The target was the phosphocarrier protein HPr from Anaerolineaceae, or possibly one domain of it: MKELNIYLNNQSGLHARPAKNFVNFVKEYSSDIAVLHGGKKANGKSLISILTLGVESGSTIKIEITGEDEEAAFSSLKESIEKGLLGE

The starting nanobody, numbered sequentially along its chain, was: QVQLQESGGGSVQAGGSLRLSCVASGSTFNILIRDWYRQAPGKQRELVAGIDIGGSTRYGDFVKGRFTISRDNAKNTVYLQMDSLKPEDTAVYYCAALKRVAPGIGFIYWGHGTQVTVSS

The predicted pose of the binder on its target:
């Protein structure tokens, strides 16, 4: 399992376009993707699950990645976030 | 890679004081130590205090008036002065640093934690 801890102080938190972009990105990997916030856990490949999590700007989230391609998914997700995946 | 090291934990009687320190070393470019968190057995990790780059502070509701966060940018060190300690403050205290990676987005790095035990 790989994990990534992220502080979001963007305009939208994890709603709208950041949420859509995140889901579309992680869908490409076979690994299970979980997003944790406020003691709740969401399926990172489900837009509805992510939106229901209610992640606002100023929040911290944890992303857990588990699977055969977890190393590739972790490295690619980290790079994509650095390039603006969650921006708005 | 950044490494965070907490120090200053230990055992103290209720009403006592402790001062925690957190220092960053290694690759500290774009790294800002800014937060203290704590985790007691059976509880979720919670924010104790934070200090932003401009020096503005914030505290968890349980802290008001008892703890003070400060930062020494020259030493790349953040402190937590804890006064009037209560048994409820018993926890492992973690410092956290933020690496800015995109506008409004950061990766969080955690220290190893230091134990604080307050005896009644």
């Amino acid at each position: 399992m790989k994990e990534l801890n992220i502080y979001l102080n963007n305009q939208s938190g994890l709603h709208a376009r950041p949420a859509k972009n995140f889901v579309n990105f992680v869908k490409e990997y076979s690994s299970d993707i979980a997003v944790l916030h406020g003691g709740k856990k969401a399926n990172g490949k489900s837009l509805i699950s992510i939106l229901t999590l209610g992640v606002e700007s100023g929040s911290t989230i944890k992303i857990e990645i588990t699977g055969e391609d977890e190393e590739a998914a972790f490295s690619s997700l980290k790079e994509s976030i650095e390039k603006g995946l969650l921006g708005e | 890679q950044v490494q965070l090291q907490e120090s200053g934990g230990g055992s103290v009687q209720a009403g006592g004081s402790l001062r925690l320190s957190c220092v960053a070393s290694g690759s500290t470019f774009n790294i800002l130590i800014r937060d203290w968190y704590r985790q007691a057995p059976g509880k979720q990790r919670e924010l104790v205090a934070g200090i932003d780059i401009g020096g503005s502070t914030r505290y968890g509701d349980f802290v008001k008036g008892r703890f003070t966060i400060s930062r020494d940018n020259a030493k790349n060190t953040v402190y937590l002065q804890m006064d009037s300690l209560k048994p409820e403050d018993t926890a492992v205290y973690y410092c956290a640093a933020l690496k800015r990676v995109a506008p409004g987005i950061g990766f969080i790095y955690w220290g190893h934690g230091t134990q604080v035990t307050v005896s009644s």

Every structure and outcome here was predicted by a model, and none was tested by experiment.

In the first round, a variant with methionine in place of Gly104 was built from the starting nanobody, and it was predicted to be much the weaker binder. Gly104, in the binder's CDR3 loop, had made backbone hydrogen bonds with Asn9 and Asn10 in a target loop. With methionine, the complex could not be modelled reliably. Glycine reaches backbone angles that other residues find costly, which may have helped here. The starting design remained the parent sequence.

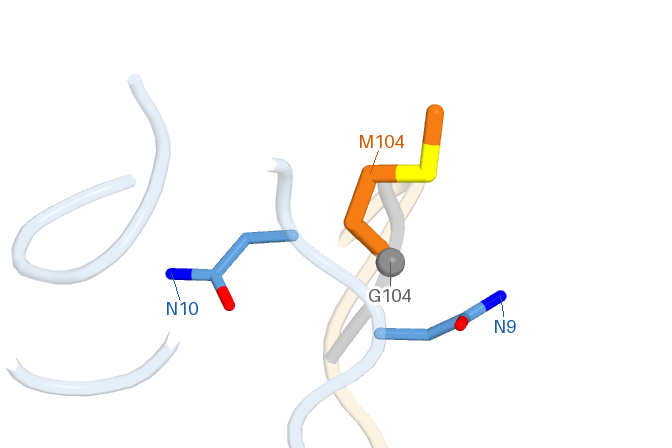
Methionine in place of Gly104 near the target's Asn9 and Asn10, with the old side chain gray, the new one orange and target residues blue. Only one of the repeated predictions is pictured each time, with dashes for its possible hydrogen bonds; the text counts only contacts that most of the models share.

In round two, serine in place of Gly106 and leucine in place of Ile108, both in CDR3, together favored predicted binding. These positions paired, backbone to backbone, with a target strand, 106 with Tyr7 and 108 with Asn5, and that pairing survived. The leucine still lay against the target's Asn5 and Thr60 but let go of Ile6 and Tyr7, while the binder's Ile105 lost touch with the target's Leu8. The contacts did not explain the gain, but both substitutions entered the parent sequence.

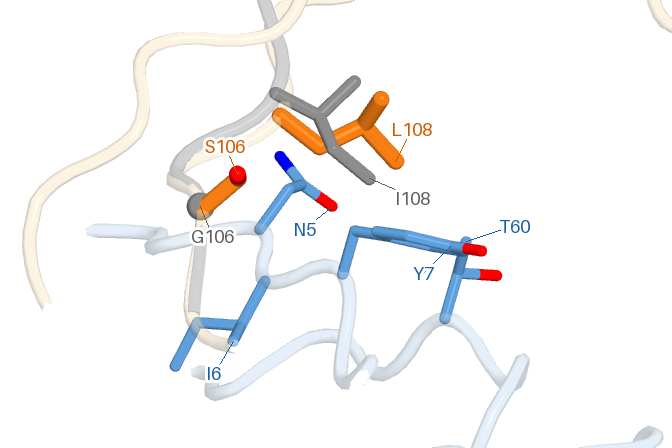
Serine in place of Gly106 and leucine in place of Ile108, beside the target's Asn5, Ile6, Tyr7 and Thr60.

For round three, with histidine in place of Arg34 and isoleucine in place of Leu108, the predicted verdict was neutral. Arg34, in CDR1, had only grazed the target's Tyr7, and histidine found no lasting partner. Isoleucine regained the target's Ile6 and Tyr7, with no net benefit to the pair. Neither substitution was kept.

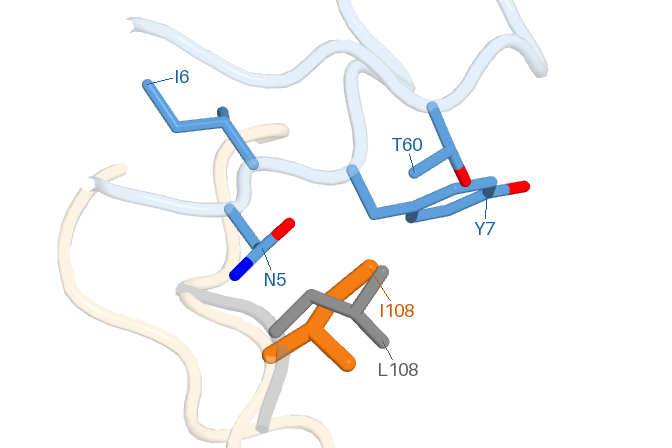
Isoleucine in place of Leu108, with the target's Asn5, Ile6, Tyr7 and Thr60.

In round four, with proline in place of Gly104 and leucine in place of Ser106, predicted binding worsened sharply. The backbone bonds to the target's Asn9, Asn10 and Tyr7 gave way to a complex too uncertain to read. Proline restricts the backbone and has no amide hydrogen to donate, making it a plausible culprit, though the leucine could have contributed. Both were discarded.

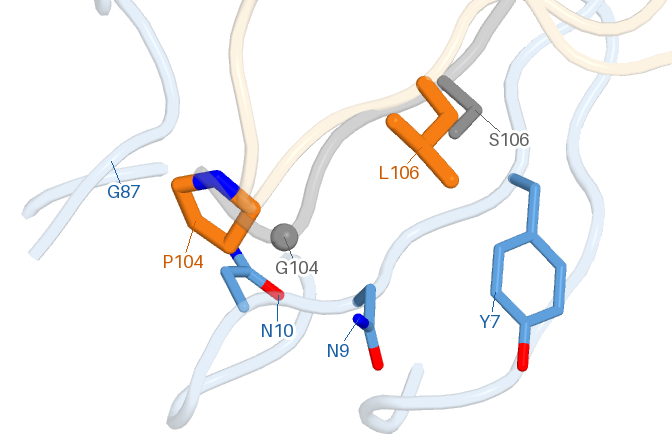
Proline in place of Gly104 and leucine in place of Ser106, near the target's Tyr7, Asn9 and Asn10.

In round five, isoleucine in place of Leu108, now alone, left the nanobody an equally good binder in the prediction. It again reached the target's Ile6 and Tyr7, and the binder's Ile105 recovered the target's Leu8. Since undoing the leucine cost nothing apparent, the gain in round two probably came from Ser106, perhaps because serine holds an extended backbone more readily than glycine. The parent sequence kept its leucine.

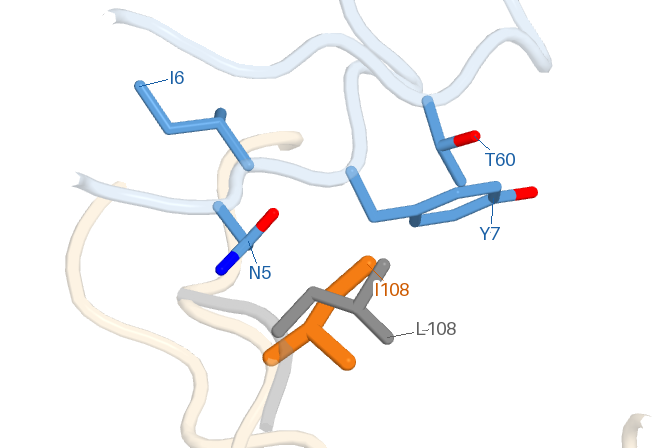
Isoleucine in place of Leu108, alongside the target's Asn5, Ile6, Tyr7 and Thr60.

If I had to sum up the prediction for round six, glutamine in place of Phe107, it would be "much worse". This CDR3 ring had rested between Leu4 on the target strand and Lys78, Ile81 and Glu82 on a target helix. With glutamine, no dependable binding arrangement emerged. A flexible amide was presumably a poor replacement for a broad ring against those hydrocarbon surfaces, and phenylalanine stayed.

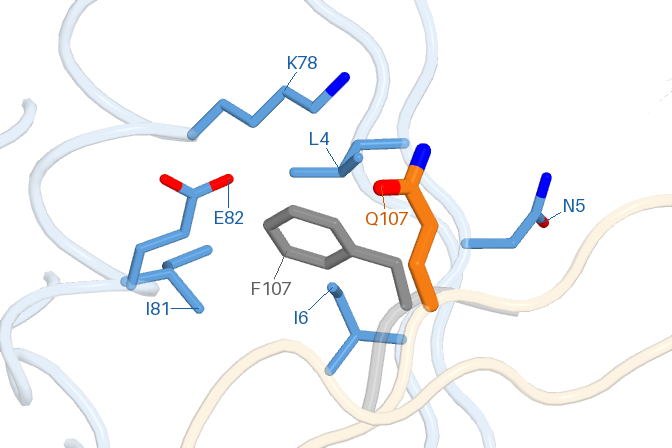
Glutamine in place of Phe107, among the target's Leu4, Lys78, Ile81 and Glu82.

The round seven variant, with methionine in place of Val101 and tyrosine in place of Phe107, was predicted to be a stronger binder than the parent sequence. Tyrosine stayed against the target's Leu4 and Lys78, gave up Ile81, and hydrogen bonded to Glu82. In the same loop, valine had touched only Glu82, whereas the longer methionine also covered Ile81. The binder's Ala102 settled against the target's Glu82, and its framework Trp110 against the target's Thr60. A hydroxyl for the carboxylate and a nonpolar cover for the isoleucine made chemical sense, but I could not divide the credit. Both were carried forward.

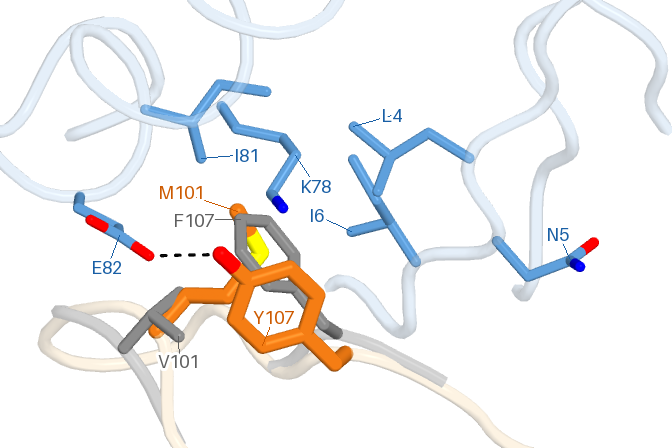
Methionine in place of Val101 and tyrosine in place of Phe107, with the target's Leu4, Lys78, Ile81 and Glu82.

In round eight, leucines in place of Gly104 and Ile105 strongly disfavored predicted binding. The glycine had bonded to the target's Asn9 and Asn10, and its neighbor had nestled against Asn10, Ile81 and Leu86. The variant could not be placed on the target with confidence. Losing the glycine might have been enough, so this said little about leucine at 105. Neither was retained.

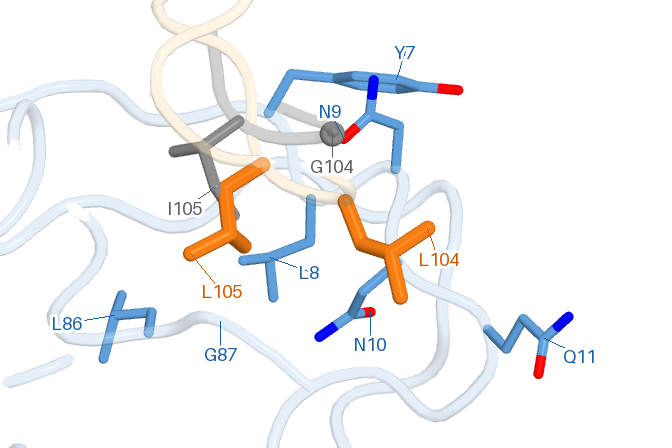
Leucines in place of Gly104 and Ile105, near the target's Leu8, Asn9, Asn10 and Leu86.

Looking at round nine, tryptophan in place of Gly104, the computed verdict was strongly unfavorable. Where glycine had paired with the backbone of the target's Asn9 and Asn10, the model offered no trustworthy interface. The large ring may have been hard to accommodate in this version of the loop, and the parent sequence stood.

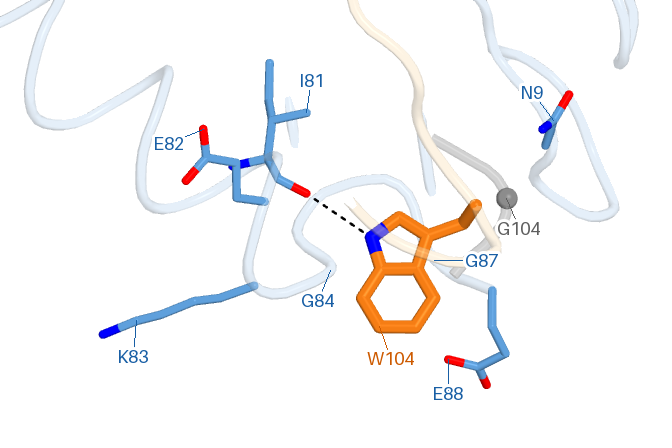
Tryptophan in place of Gly104, with the target's Asn9, Glu82, Gly87 and Glu88.

In round ten, with tyrosine in place of Leu108, predicted binding held. Like the leucine in this parent sequence, tyrosine bonded to the backbone of the target's Asn5 and lay against Asn5, Ile6 and Thr60. The binder's Ile105 regained the target's Leu8, while its framework residues Gln44 and Trp110 lost the target's Gly38 and Thr60, respectively. Position 108 seemed to care more about backbone pairing than side-chain shape. Tyrosine was not adopted.

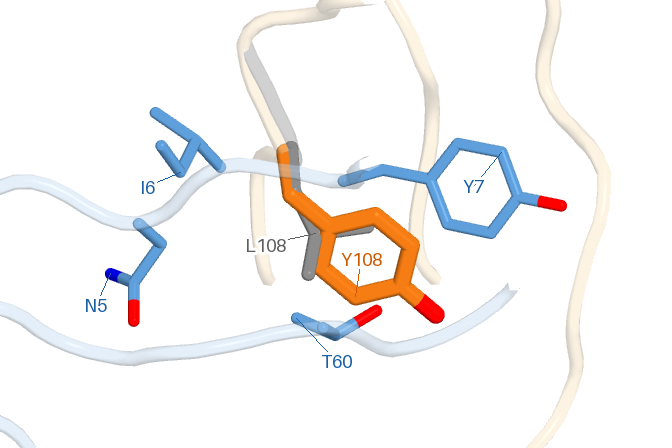
Tyrosine in place of Leu108, beside the target's Asn5, Ile6, Tyr7 and Thr60.

In round eleven, valine in place of Ile105 made the nanobody a stronger predicted binder. Isoleucine had touched the target's Asn10, Ile81 and Leu86. Valine kept Ile81, released the loop residues Asn10 and Leu86, and met Leu8 on the strand. Smaller by a carbon but still branched and nonpolar, it perhaps sat more comfortably between strand and helix. It joined the parent sequence.

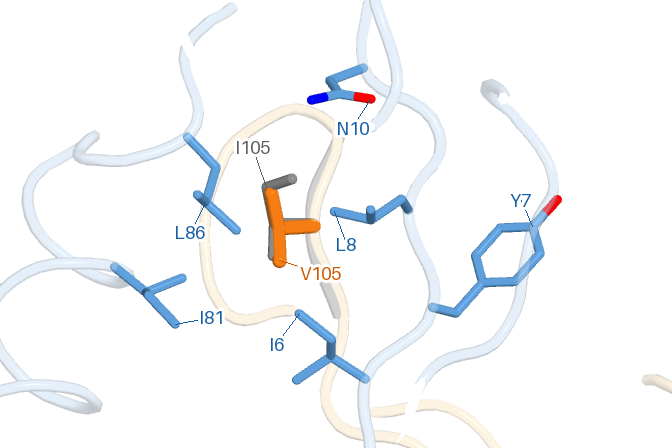
Valine in place of Ile105, with the target's Leu8, Asn10, Ile81 and Leu86.

Round twelve put tyrosine in place of Leu32 and tryptophan in place of Gly104, and the prediction, in short, was far worse. Leu32, in CDR1, had made no persistent contact, whereas Gly104 had held the target's Asn9 and Asn10. No reliable complex resulted. Round nine made the tryptophan the likelier cause, although tyrosine was never tried alone. Both were dropped.

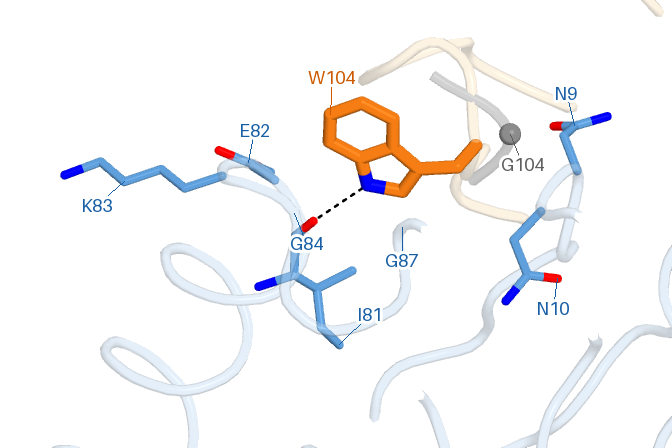
Tryptophan in place of Gly104, near the target's Asn9, Asn10, Glu82 and Gly87.

The round thirteen variant, with tryptophan in place of Tyr109, was predicted to bind neither more strongly nor more weakly than the parent sequence. Neither ring at this CDR3 position engaged the target steadily. The binder's Arg34 lost the hydrogen bond and packing it had by then formed with the target's Tyr7, suggesting that these were dispensable. Tyr109 stayed.

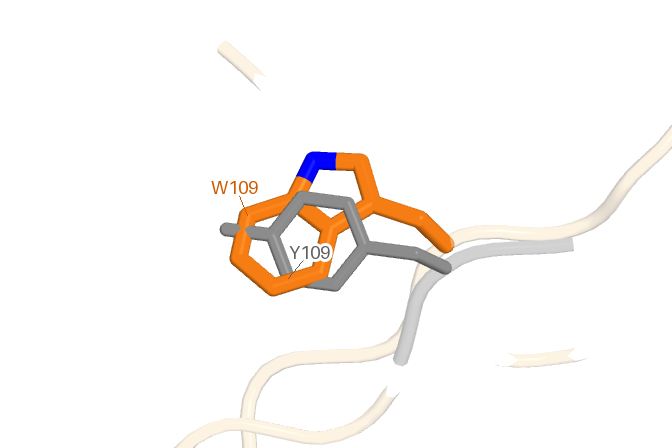
Tryptophan in place of Tyr109, with no target residue close enough to be drawn.

In round fourteen, threonine in place of Ala102 and alanine in place of Pro103 had a neutral influence on predicted binding. Threonine leaned on the target's Glu82 as Ala102 had. Proline had skimmed the target's Gly87 and Glu88, and its replacement rested against Glu88. This part of CDR3 apparently accepted small side chains without needing proline's rigidity. The parent sequence was unchanged.

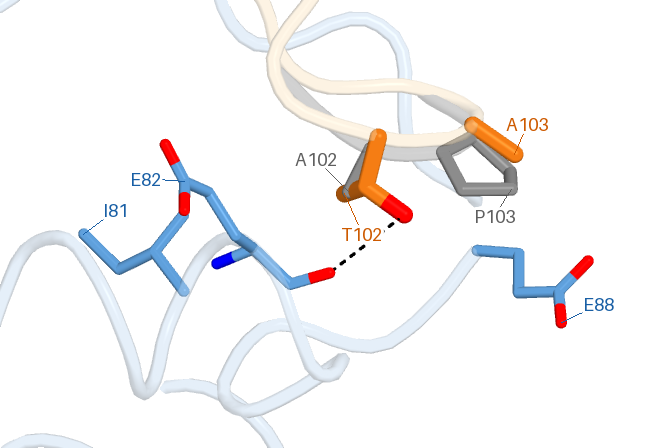
Threonine in place of Ala102 and alanine in place of Pro103, with the target's Ile81, Glu82 and Glu88.

For round fifteen, histidine in place of Pro103, the predicted verdict was heavily unfavorable. Instead of brushing the target's Gly87 and Glu88, histidine lay against Gly84. The binder's Ala102 came away from the target's Glu82, and its Trp110 from the target's Thr60. Since alanine had been tolerated in the previous pair, I inferred that the bulkier polar ring had shifted the loop. Proline remained.

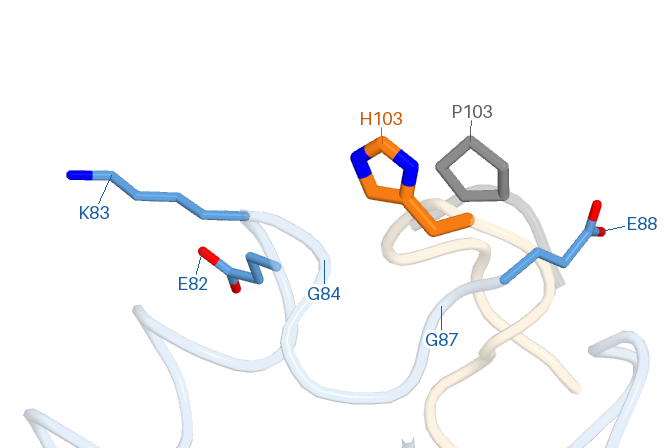
Histidine in place of Pro103, among the target's Glu82, Gly84, Gly87 and Glu88.

In round sixteen, with tryptophans in place of Gly104 and Tyr109, predicted binding held. Trp104 kept the backbone bond to the target's Asn9, lost the one to Asn10, and spread against Asn9, Asn10 and Glu88. Position 109 still had no steady partner, while the binder's Arg34 and Val105 lost the target's Tyr7 and Leu8, respectively. Glycine was therefore not indispensable, and the ring's packing may have offset the losses. The contacts did not reveal why tryptophan was tolerated in this combination. Neither substitution was kept.

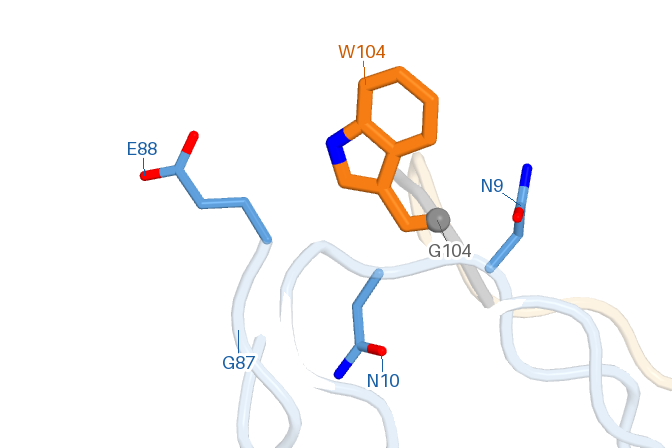
Tryptophan in place of Gly104, beside the target's Asn9, Asn10, Gly87 and Glu88.

In round seventeen, serine in place of Ile33 and tryptophan in place of Gly104 left the nanobody a far weaker predicted binder. Ile33, in CDR1, had lacked any regular target contact, while Gly104 had paired with the target's Asn9 and Asn10. The model again settled on no convincing complex. Tolerance of Trp104 looked fragile, though the serine's share could not be separated. Both were rejected.

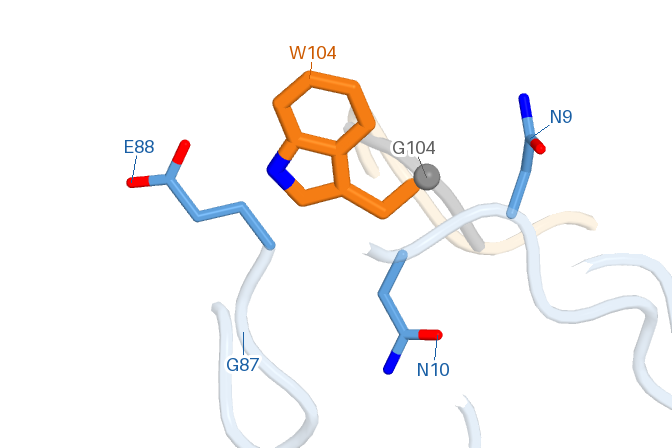
Tryptophan in place of Gly104, with the target's Asn9, Asn10, Gly87 and Glu88.

The best design was thus the one from round eleven, carrying Met101, Val105, Ser106, Tyr107 and Leu108. It had a confidently modelled interface and was predicted to bind far better than the starting nanobody.

Its sequence was: QVQLQESGGGSVQAGGSLRLSCVASGSTFNILIRDWYRQAPGKQRELVAGIDIGGSTRYGDFVKGRFTISRDNAKNTVYLQMDSLKPEDTAVYYCAALKRMAPGVSYLYWGHGTQVTVSS

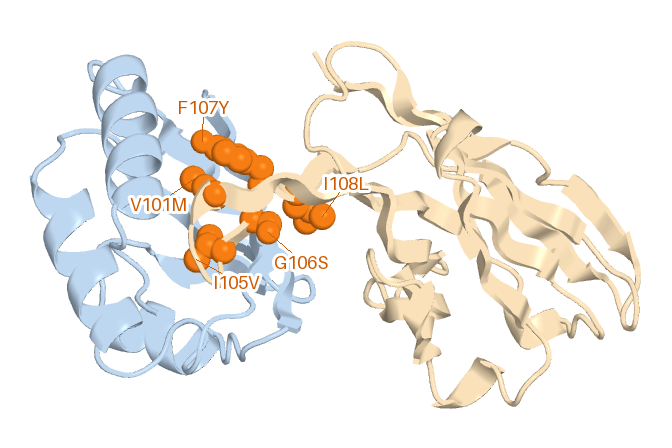
The whole final complex, with the target pale blue, the binder pale orange and the side chains that differ from the start as orange spheres.

What the predictions favored against this target was a CDR3 whose backbone, at 104, 106 and 108, paired with the target from Asn10 back to Asn5. They preferred glycine at 104 and probably serine at 106, while 108 accepted leucine, isoleucine or tyrosine. Toward the target's helix, they favored a small branched hydrophobe at 105, against Leu8 and Ile81, and an aromatic ring at 107, against Leu4 and Lys78. The best combination there was Tyr107, bonding to the target's Glu82, with a long nonpolar Met101 covering its Ile81.

The predictions argued against glutamine at 107, histidine at 103 and, above all, replacing Gly104, which was costly in every variant but one and never brought a gain.